# Nanobody substitutions against a SixA phosphatase family protein

The binder, a nanobody, covers a helix and the neighbouring strands and loops of a SixA phosphatase family protein from Thermoproteaceae. All structures and effects on binding are computed, not measured.

Target: MAEVLHSGKARARQTAEIFSRRLGAPVRKVDGLAPNDDPRIWASRAEALAADVMLVGHLPHLSRLASLLLVGDPQREVVKFRYSGVARLERGEAGWRLAWYVTPDIAP

Starting nanobody: QVQLQESGGGLVQPGGSLRLSCAASGSISRFGAMGWYRQPPGKQREWVATINSRYNIYYADSVKGRFAISRDNAKNTVYLQMNDLKPEDTAVYYCNAFDPYGESWGQGTQVTVSS

In silico complex, binder last:
């Protein structure tokens, strides 16, 4: 994990700092992760990433971004984000795939 | 740290065209994404267009079909061709460059669309 990137809002920054400590990755504020930012900003950035990053943001933006990457339509919800949920998306030659999704409440 | 400098802004009549340039102080080939934002008078900065190193291009709905973004890695420059300009396109236009280890912003160039 190269970095934990967040919107700069207090809830997102605090969450990002927790993950930064757990993952041993630096934390940084970035533009484009606010609740109503256009998902195409981060779709463009994500498509060109050379390393793994964690994005700590907000709804509806994160849902729209996942939908845009996974199915090409930000309005077609394909990941139902819940409180503290984490989704891993991976880019392969055939496009983006959801590798896994977890929340704290699914732990046995 | 790469520095970005916008140019090509100015005053233009409605229906006119301008080409903005964003010159980088270093190689832009390593930036994953570059783009244009604008800040209209009295409003928040808004996204306009992006182009990434894999040649994916996205436009905001308000400019789609009128604006065209391109990059020239040999000249370390990103362009925004703006056609059919409207008064609502009046804003300070900013260039942005992103990779996982840094994000850079230009100082802005004023575009004014007025008769």
């Amino acid at each position: 994990m190269a970095e934990v990137l967040h919107s700069g809002k207090a809830r997102a920054r605090q969450t990002a700092e927790i993950f930064s400590r757990r993952l041993g990755a630096p934390v940084r504020k970035v533009d484009g992760l606010a609740p109503n930012d256009d998902p195409r900003i981060w779709a463009s950035r994500a498509e060109a990433l050379a390393a793994d990053v964690m994005l700590v943001g907000h709804l509806p933006h994160l849902s729209r971004l996942a939908s845009l990457l996974l199915v090409g339509d930000p309005q077609r919800e394909v990941v139902k984000f819940r409180y503290s949920g984490v989704a891993r998306l991976e880019r392969g030659e055939a496009g983006w795939r959801l590798a896994w999704y977890v929340t704290p409440d699914i732990a046995p | 740290q790469v520095q970005l400098q916008e140019s090509g802004g100015g005053l233009v009549q409605p229906g006119g065209s301008l080409r903005l340039s964003c010159a980088a102080s270093g190689s832009i080939s390593r930036f994953g994404a570059m783009g244009w934002y604008r800040q209209p008078p009295g409003k928040q900065r808004e996204w306009v267009a992006t182009i990434n190193s894999r040649y994916n291009i996205y436009y905001a709905d308000s400019v789609k079909g009128r604006f065209a973004i391109s990059r020239d890695n040999a000249k370390n420059t990103v362009y925004l061709q703006m056609n059919d300009l409207k008064p609502e396109d009046t804003a300070v236009y900013y260039c942005n460059a992103f990779d996982p280890y840094g994000e850079s912003w230009g100082q802005g160039t004023q575009v004014t669309v007025s008769s």

Numbering is sequential along each chain, not by an antibody scheme. Each design alters the parent, the best binder so far.

## Design 1

Glycine 32 to tyrosine (CDR1) accompanies tyrosine 55 to glycine (CDR2). Gly32 grazes target Ala48; Tyr55 has no stable contact. This binder is predicted to perform like the parent, which stays. Tyr32 rests on target Ala48, Leu49 and Ala50, but binder Thr50 loses its hydrogen bond to target Ser44, perhaps offsetting the gain.

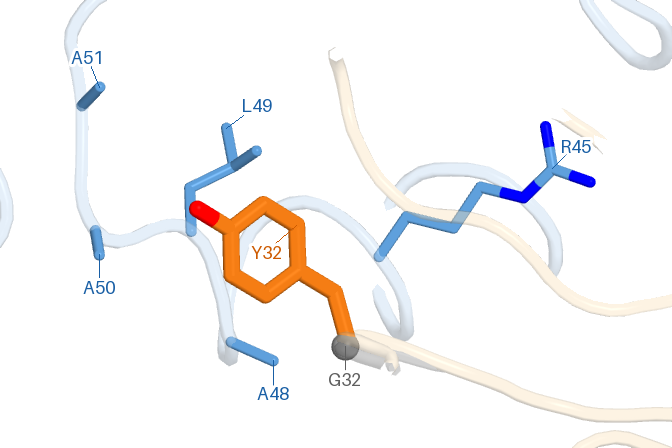
Glycine 32 to tyrosine near target Ala48, Leu49 and Ala50, with old side chains gray, new ones orange and target residues blue. These views use one predicted model apiece and draw its polar contacts as dashes; the text counts only contacts that most of the models share.

## Design 2

Phenylalanine 98 to leucine joins glutamate 103 to asparagine in CDR3. Phe98 lies against target Trp42 and Arg45; Glu103 salt-bridges that arginine and hydrogen-bonds the target's Asp31 backbone. Predicted binding appears greatly diminished, and both are dropped. No reliable pose emerges, possibly because the ring and charge engaging Arg45 disappear together.

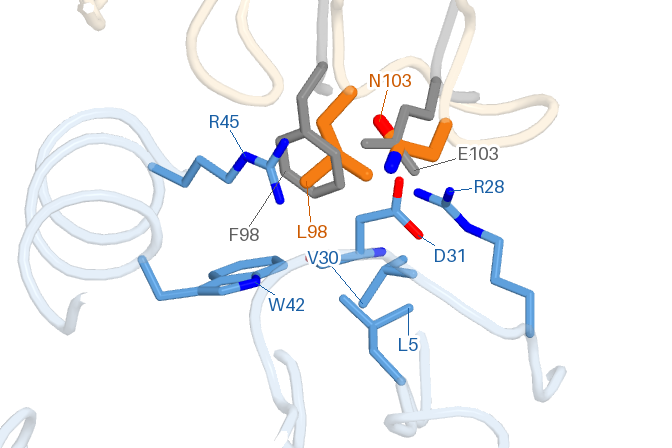
Phenylalanine 98 to leucine and glutamate 103 to asparagine near target Asp31, Trp42 and Arg45.

## Design 3

Threonine 50 to serine (CDR2) accompanies glycine 102 to aspartate (CDR3). Thr50 hydrogen-bonds target Ser44; Gly102 skims target Arg28. With both in place, affinity is expected to be higher, and this becomes the parent. Both new residues make only marginal contact, while binder Tyr101 now meets target Glu3. The contacts do not clearly explain the gain.

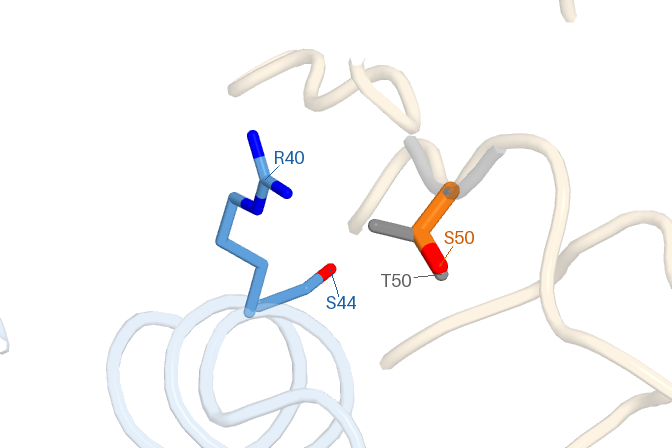
Threonine 50 to serine near target Arg40 and Ser44.

## Design 4

Asparagine 52 to valine joins tyrosine 58 to phenylalanine in CDR2. Asn52 hydrogen-bonds the target's Ser44 backbone and touches its Ala48; Tyr58 covers target Arg40, Ala43 and Ser44. The modelled variant seems to bind far less strongly and is discarded. Val52 touches the helix but cannot make that hydrogen bond, and Phe58 retains only Ser44. Either loss could be responsible.

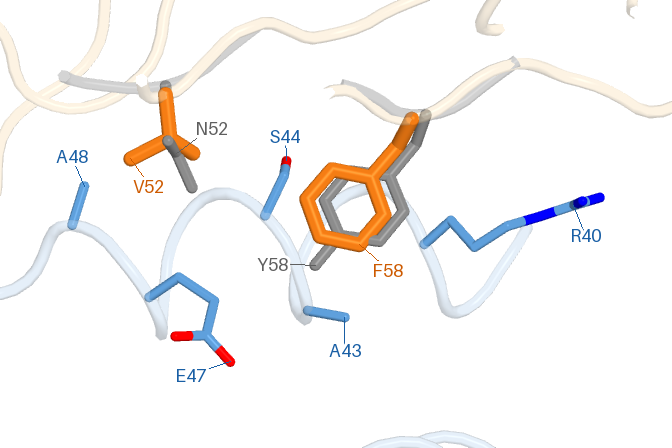
Asparagine 52 to valine and tyrosine 58 to phenylalanine along target Arg40, Ser44 and Ala48.

## Design 5

Glycine 32 to valine accompanies asparagine 56 to isoleucine (CDR2). The old residues only brush target Ala48 and Glu47, respectively. This binder is predicted to outperform the parent and replaces it. Val32 nestles against target Arg45, Ala48 and Leu49, and Ile56 against Glu47. Binder Arg54 gains a salt bridge and backbone hydrogen bond with Glu47. Fuller coverage of the helix's end probably helps.

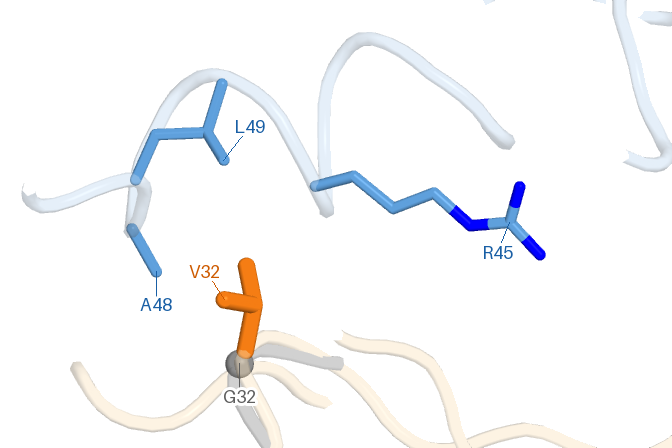
Glycine 32 to valine near target Arg45, Ala48 and Leu49.

## Design 6

Asparagine 52 to threonine and glutamate 103 to glutamine replace residues bonded to the target's Ser44 and Asp31 backbones. Computed binding appears much diminished, so the parent stays. Thr52 merely touches Ser44, and binder Arg54 releases target Glu47. Gln103 hydrogen-bonds Asp31 but forfeits the salt bridge to target Arg45, which may matter more than relieving repulsion from Asp31.

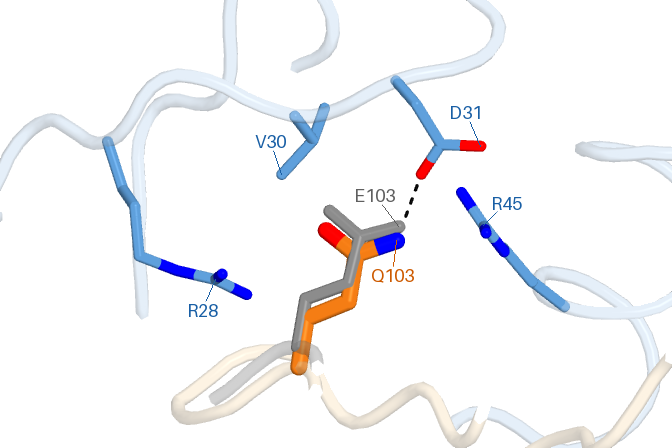
Glutamate 103 to glutamine near target Asp31 and Arg45.

## Design 7

Asparagine 52 to histidine joins arginine 54 to glycine. These CDR2 residues bond to target Ser44 and Glu47, respectively, and both touch its Ala48. Predicted affinity is far lower, and neither is kept. The complex cannot be modelled with confidence, plausibly because both polar anchors on the helix are disturbed.

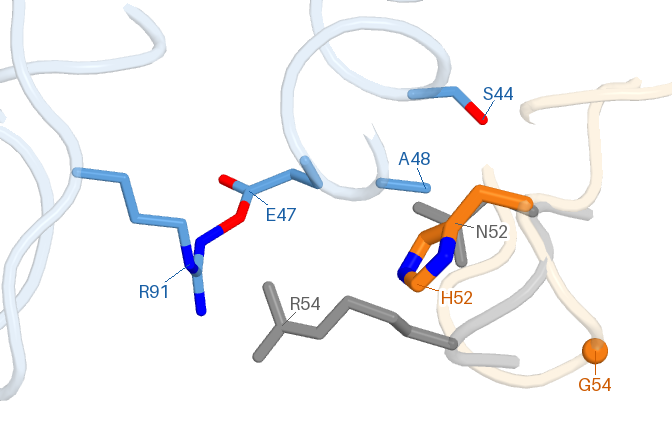
Asparagine 52 to histidine and arginine 54 to glycine near target Ser44, Glu47 and Ala48.

## Design 8

Valine 32 to leucine accompanies serine 50 to leucine. Val32 contacts target Arg45, Ala48 and Leu49; Ser50 grazes target Ser44. The variant is predicted to bind much less strongly and is set aside. Leu50 reaches target Ile41 and Ser44, but binder Leu32, Ala33 and Asn96 all lose target Arg45. The added bulk may displace the binder.

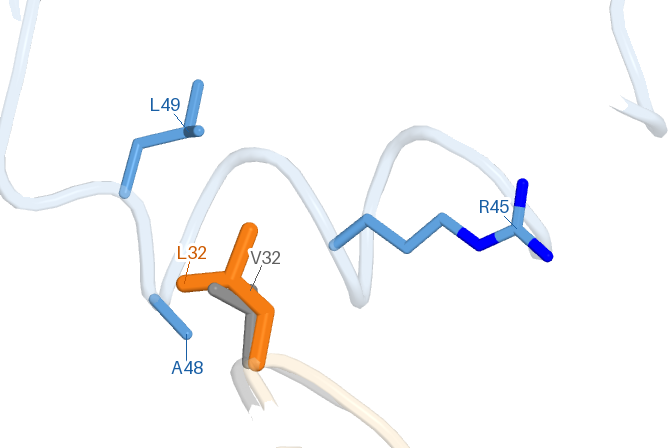
Valine 32 to leucine near target Arg45, Ala48 and Leu49.

## Design 9

Alanine 33 to isoleucine (CDR1) accompanies aspartate 102 to glutamate. Ala33 sits against target Arg45; Asp102 skims target Arg28. This binder is predicted to underperform the parent badly and is dropped. Its placement is uncertain. Crowding of Arg45 by isoleucine seems likelier than harm from the peripheral glutamate.

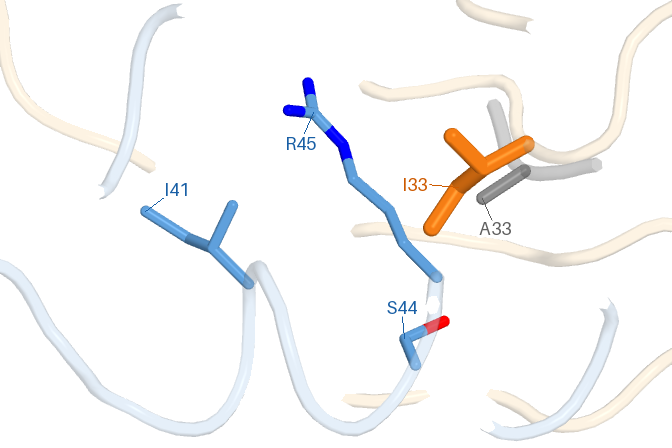
Alanine 33 to isoleucine near target Ile41, Ser44 and Arg45.

## Design 10

Aspartate 99 to lysine alters a CDR3 residue whose backbone hydrogen-bonds target Arg28. Modelled binding appears enhanced, making this the parent. That bond persists, and binder Tyr101 gains hydrogen bonds with target Ala2 and Glu3, although binder Phe98 leaves target Val30 and binder Pro100 loses its bond to Arg28. The charge reversal probably acts indirectly, by resettling the loop.

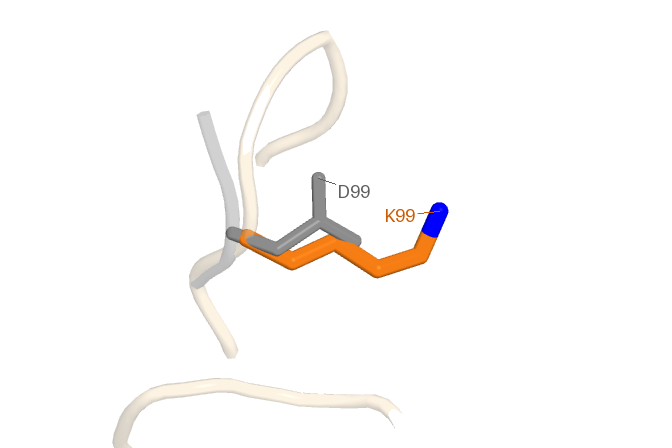
Aspartate 99 to lysine, with no target residue close enough to draw.

## Design 11

Isoleucine 51 to phenylalanine joins arginine 54 to leucine in CDR2. Ile51 brushes target Ser44; Arg54 pairs with target Glu47, despite lying near target Arg91. Affinity is expected to be lower, so the parent stays. Phe51 adds no contact, Leu54 keeps only target Ala48, and binder Ile56 leaves Glu47. Losing the salt bridge is a likely cause.

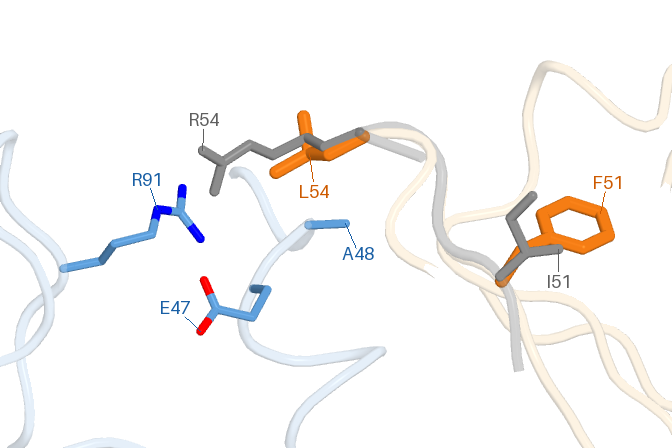
Isoleucine 51 to phenylalanine and arginine 54 to leucine near target Glu47, Ala48 and Arg91.

## Design 12

Isoleucine 56 to tyrosine accompanies aspartate 102 to glutamate. Ile56 leans on target Glu47; Asp102 grazes target Arg28. The modelled variant seems to bind more strongly and becomes the parent. Both new residues keep the same partners, so the contacts leave the gain unexplained. Glutamate is evidently tolerated, which points to Ile33 in design 9.

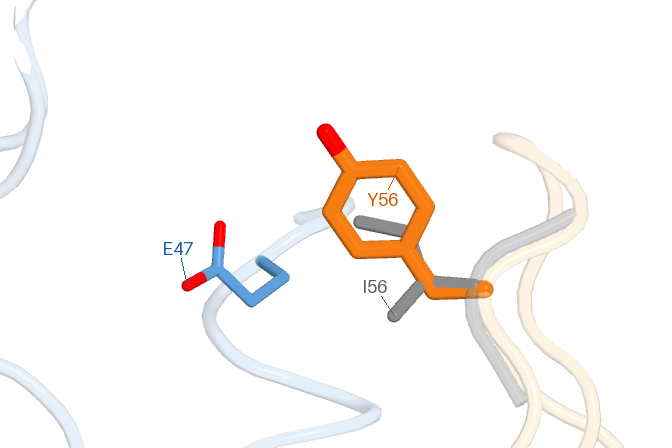
Isoleucine 56 to tyrosine beside target Glu47.

## Design 13

Tyrosine 101 to isoleucine joins glutamate 102 to aspartate. Tyr101 spans target Ala2, Glu3 and Pro26; Glu102 skims target Arg28. This binder is predicted to underperform the parent and is not kept. Asp102 remains peripheral, and Ile101 holds only Glu3, suggesting that tyrosine's reach and hydroxyl are useful.

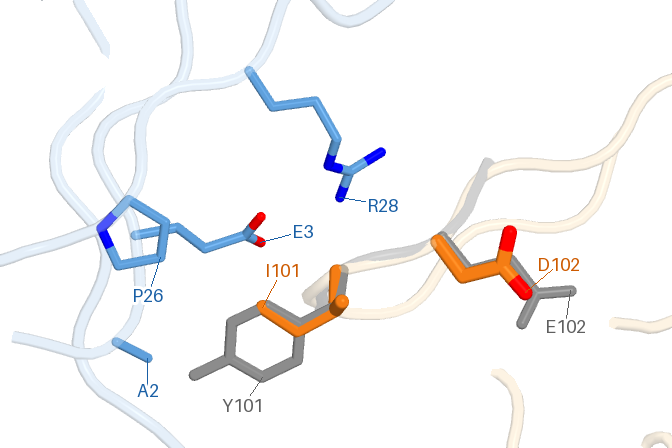
Tyrosine 101 to isoleucine and glutamate 102 to aspartate near target Ala2, Glu3, Pro26 and Arg28.

## Design 14

Tyrosine 56 to arginine accompanies phenylalanine 98 to isoleucine. Tyr56 rests on target Glu47, and Phe98 on target Leu5, Trp42 and Arg45. Predicted binding appears sharply diminished, and both are dropped. Arg56 salt-bridges Glu47 while binder Arg54 loses it, and Ile98 misses Leu5. Competing arginines, the missing ring or both may be responsible.

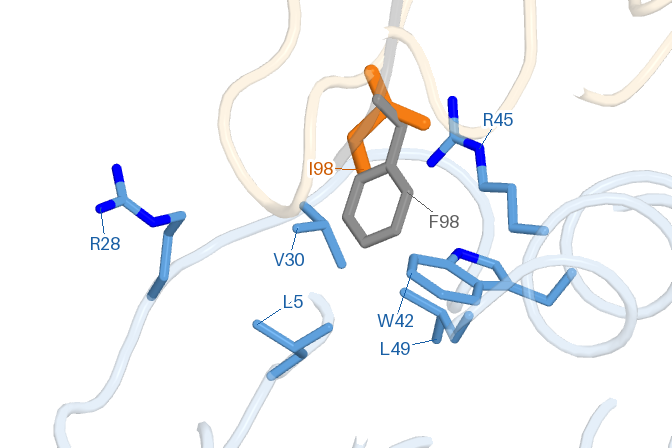
Phenylalanine 98 to isoleucine near target Leu5, Trp42 and Arg45.

## Design 15

Serine 50 to tyrosine accompanies glutamate 103 to tyrosine. Ser50 brushes target Ser44; Glu103 engages target Val30, Asp31 and Arg45. Affinity is expected to be far lower, so the parent stays. No dependable pose results. One ring may crowd the helix, while the other cannot form the salt bridge.

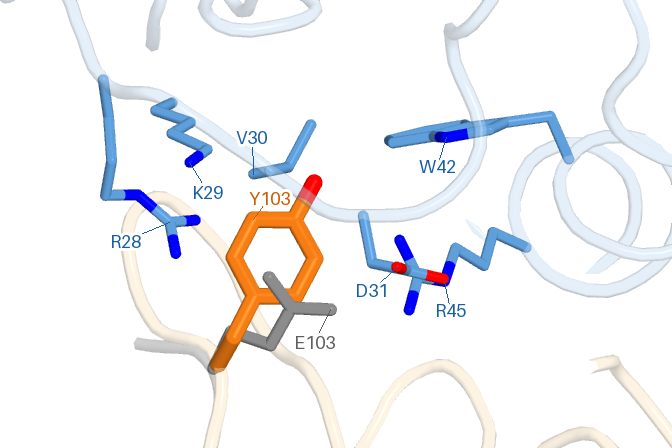
Glutamate 103 to tyrosine, laid onto the parent's pose, near target Val30, Asp31 and Arg45.

## Design 16

Valine 32 to leucine accompanies tyrosine 56 to arginine. Val32 touches target Arg45, Ala48 and Leu49, and Tyr56 target Glu47. The variant is predicted to bind far less strongly and is discarded. Leu32 again misses Arg45, Arg56 scarcely reaches Glu47, and binder Phe98 leaves target Leu5. Both substitutions may loosen the fit.

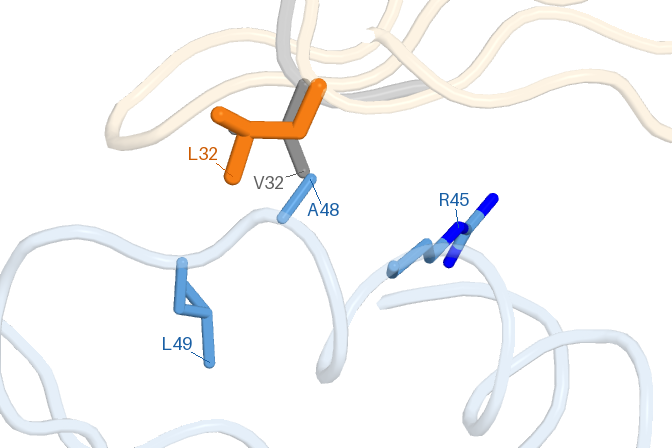
Valine 32 to leucine beside target Arg45, Ala48 and Leu49.

## The resulting binder

Design 12 is best overall, with a confidently modelled interface and far better predicted binding than the start. It carries Val32, Ser50, Tyr56, Lys99 and Glu102.

Final nanobody: QVQLQESGGGLVQPGGSLRLSCAASGSISRFVAMGWYRQPPGKQREWVASINSRYYIYYADSVKGRFAISRDNAKNTVYLQMNDLKPEDTAVYYCNAFKPYEESWGQGTQVTVSS

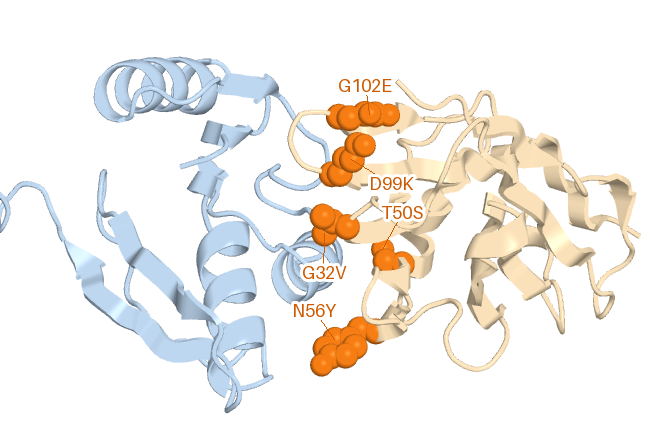
The final complex, with the target pale blue, the binder pale orange and side chains differing from the start as orange spheres.

## What the target wants

The predictions favor surrounding target Arg45 with compact Val32, small Ala33, polar Asn96, aromatic Phe98 and acidic Glu103. Along the same helix, they favor binder Asn52 bonding to the target's Ser44 backbone, binder Arg54 pairing with target Glu47, and uncharged, bulky Tyr56 beside it. Binder Tyr58 and Asp61 engage target Arg40, while framework Tyr37 and Arg45 hold target Asp31. In CDR3, Lys99 is preferred to aspartate, with Tyr101 reaching the target's N-terminus.

The predictions disfavor bulk at binder positions 33 and 50, leucine at 32, arginine at 56, and replacing Asn52, Arg54, Phe98, Tyr101 or Glu103. Only Lys99 was tested alone, so the other preferences are inferred from paired substitutions.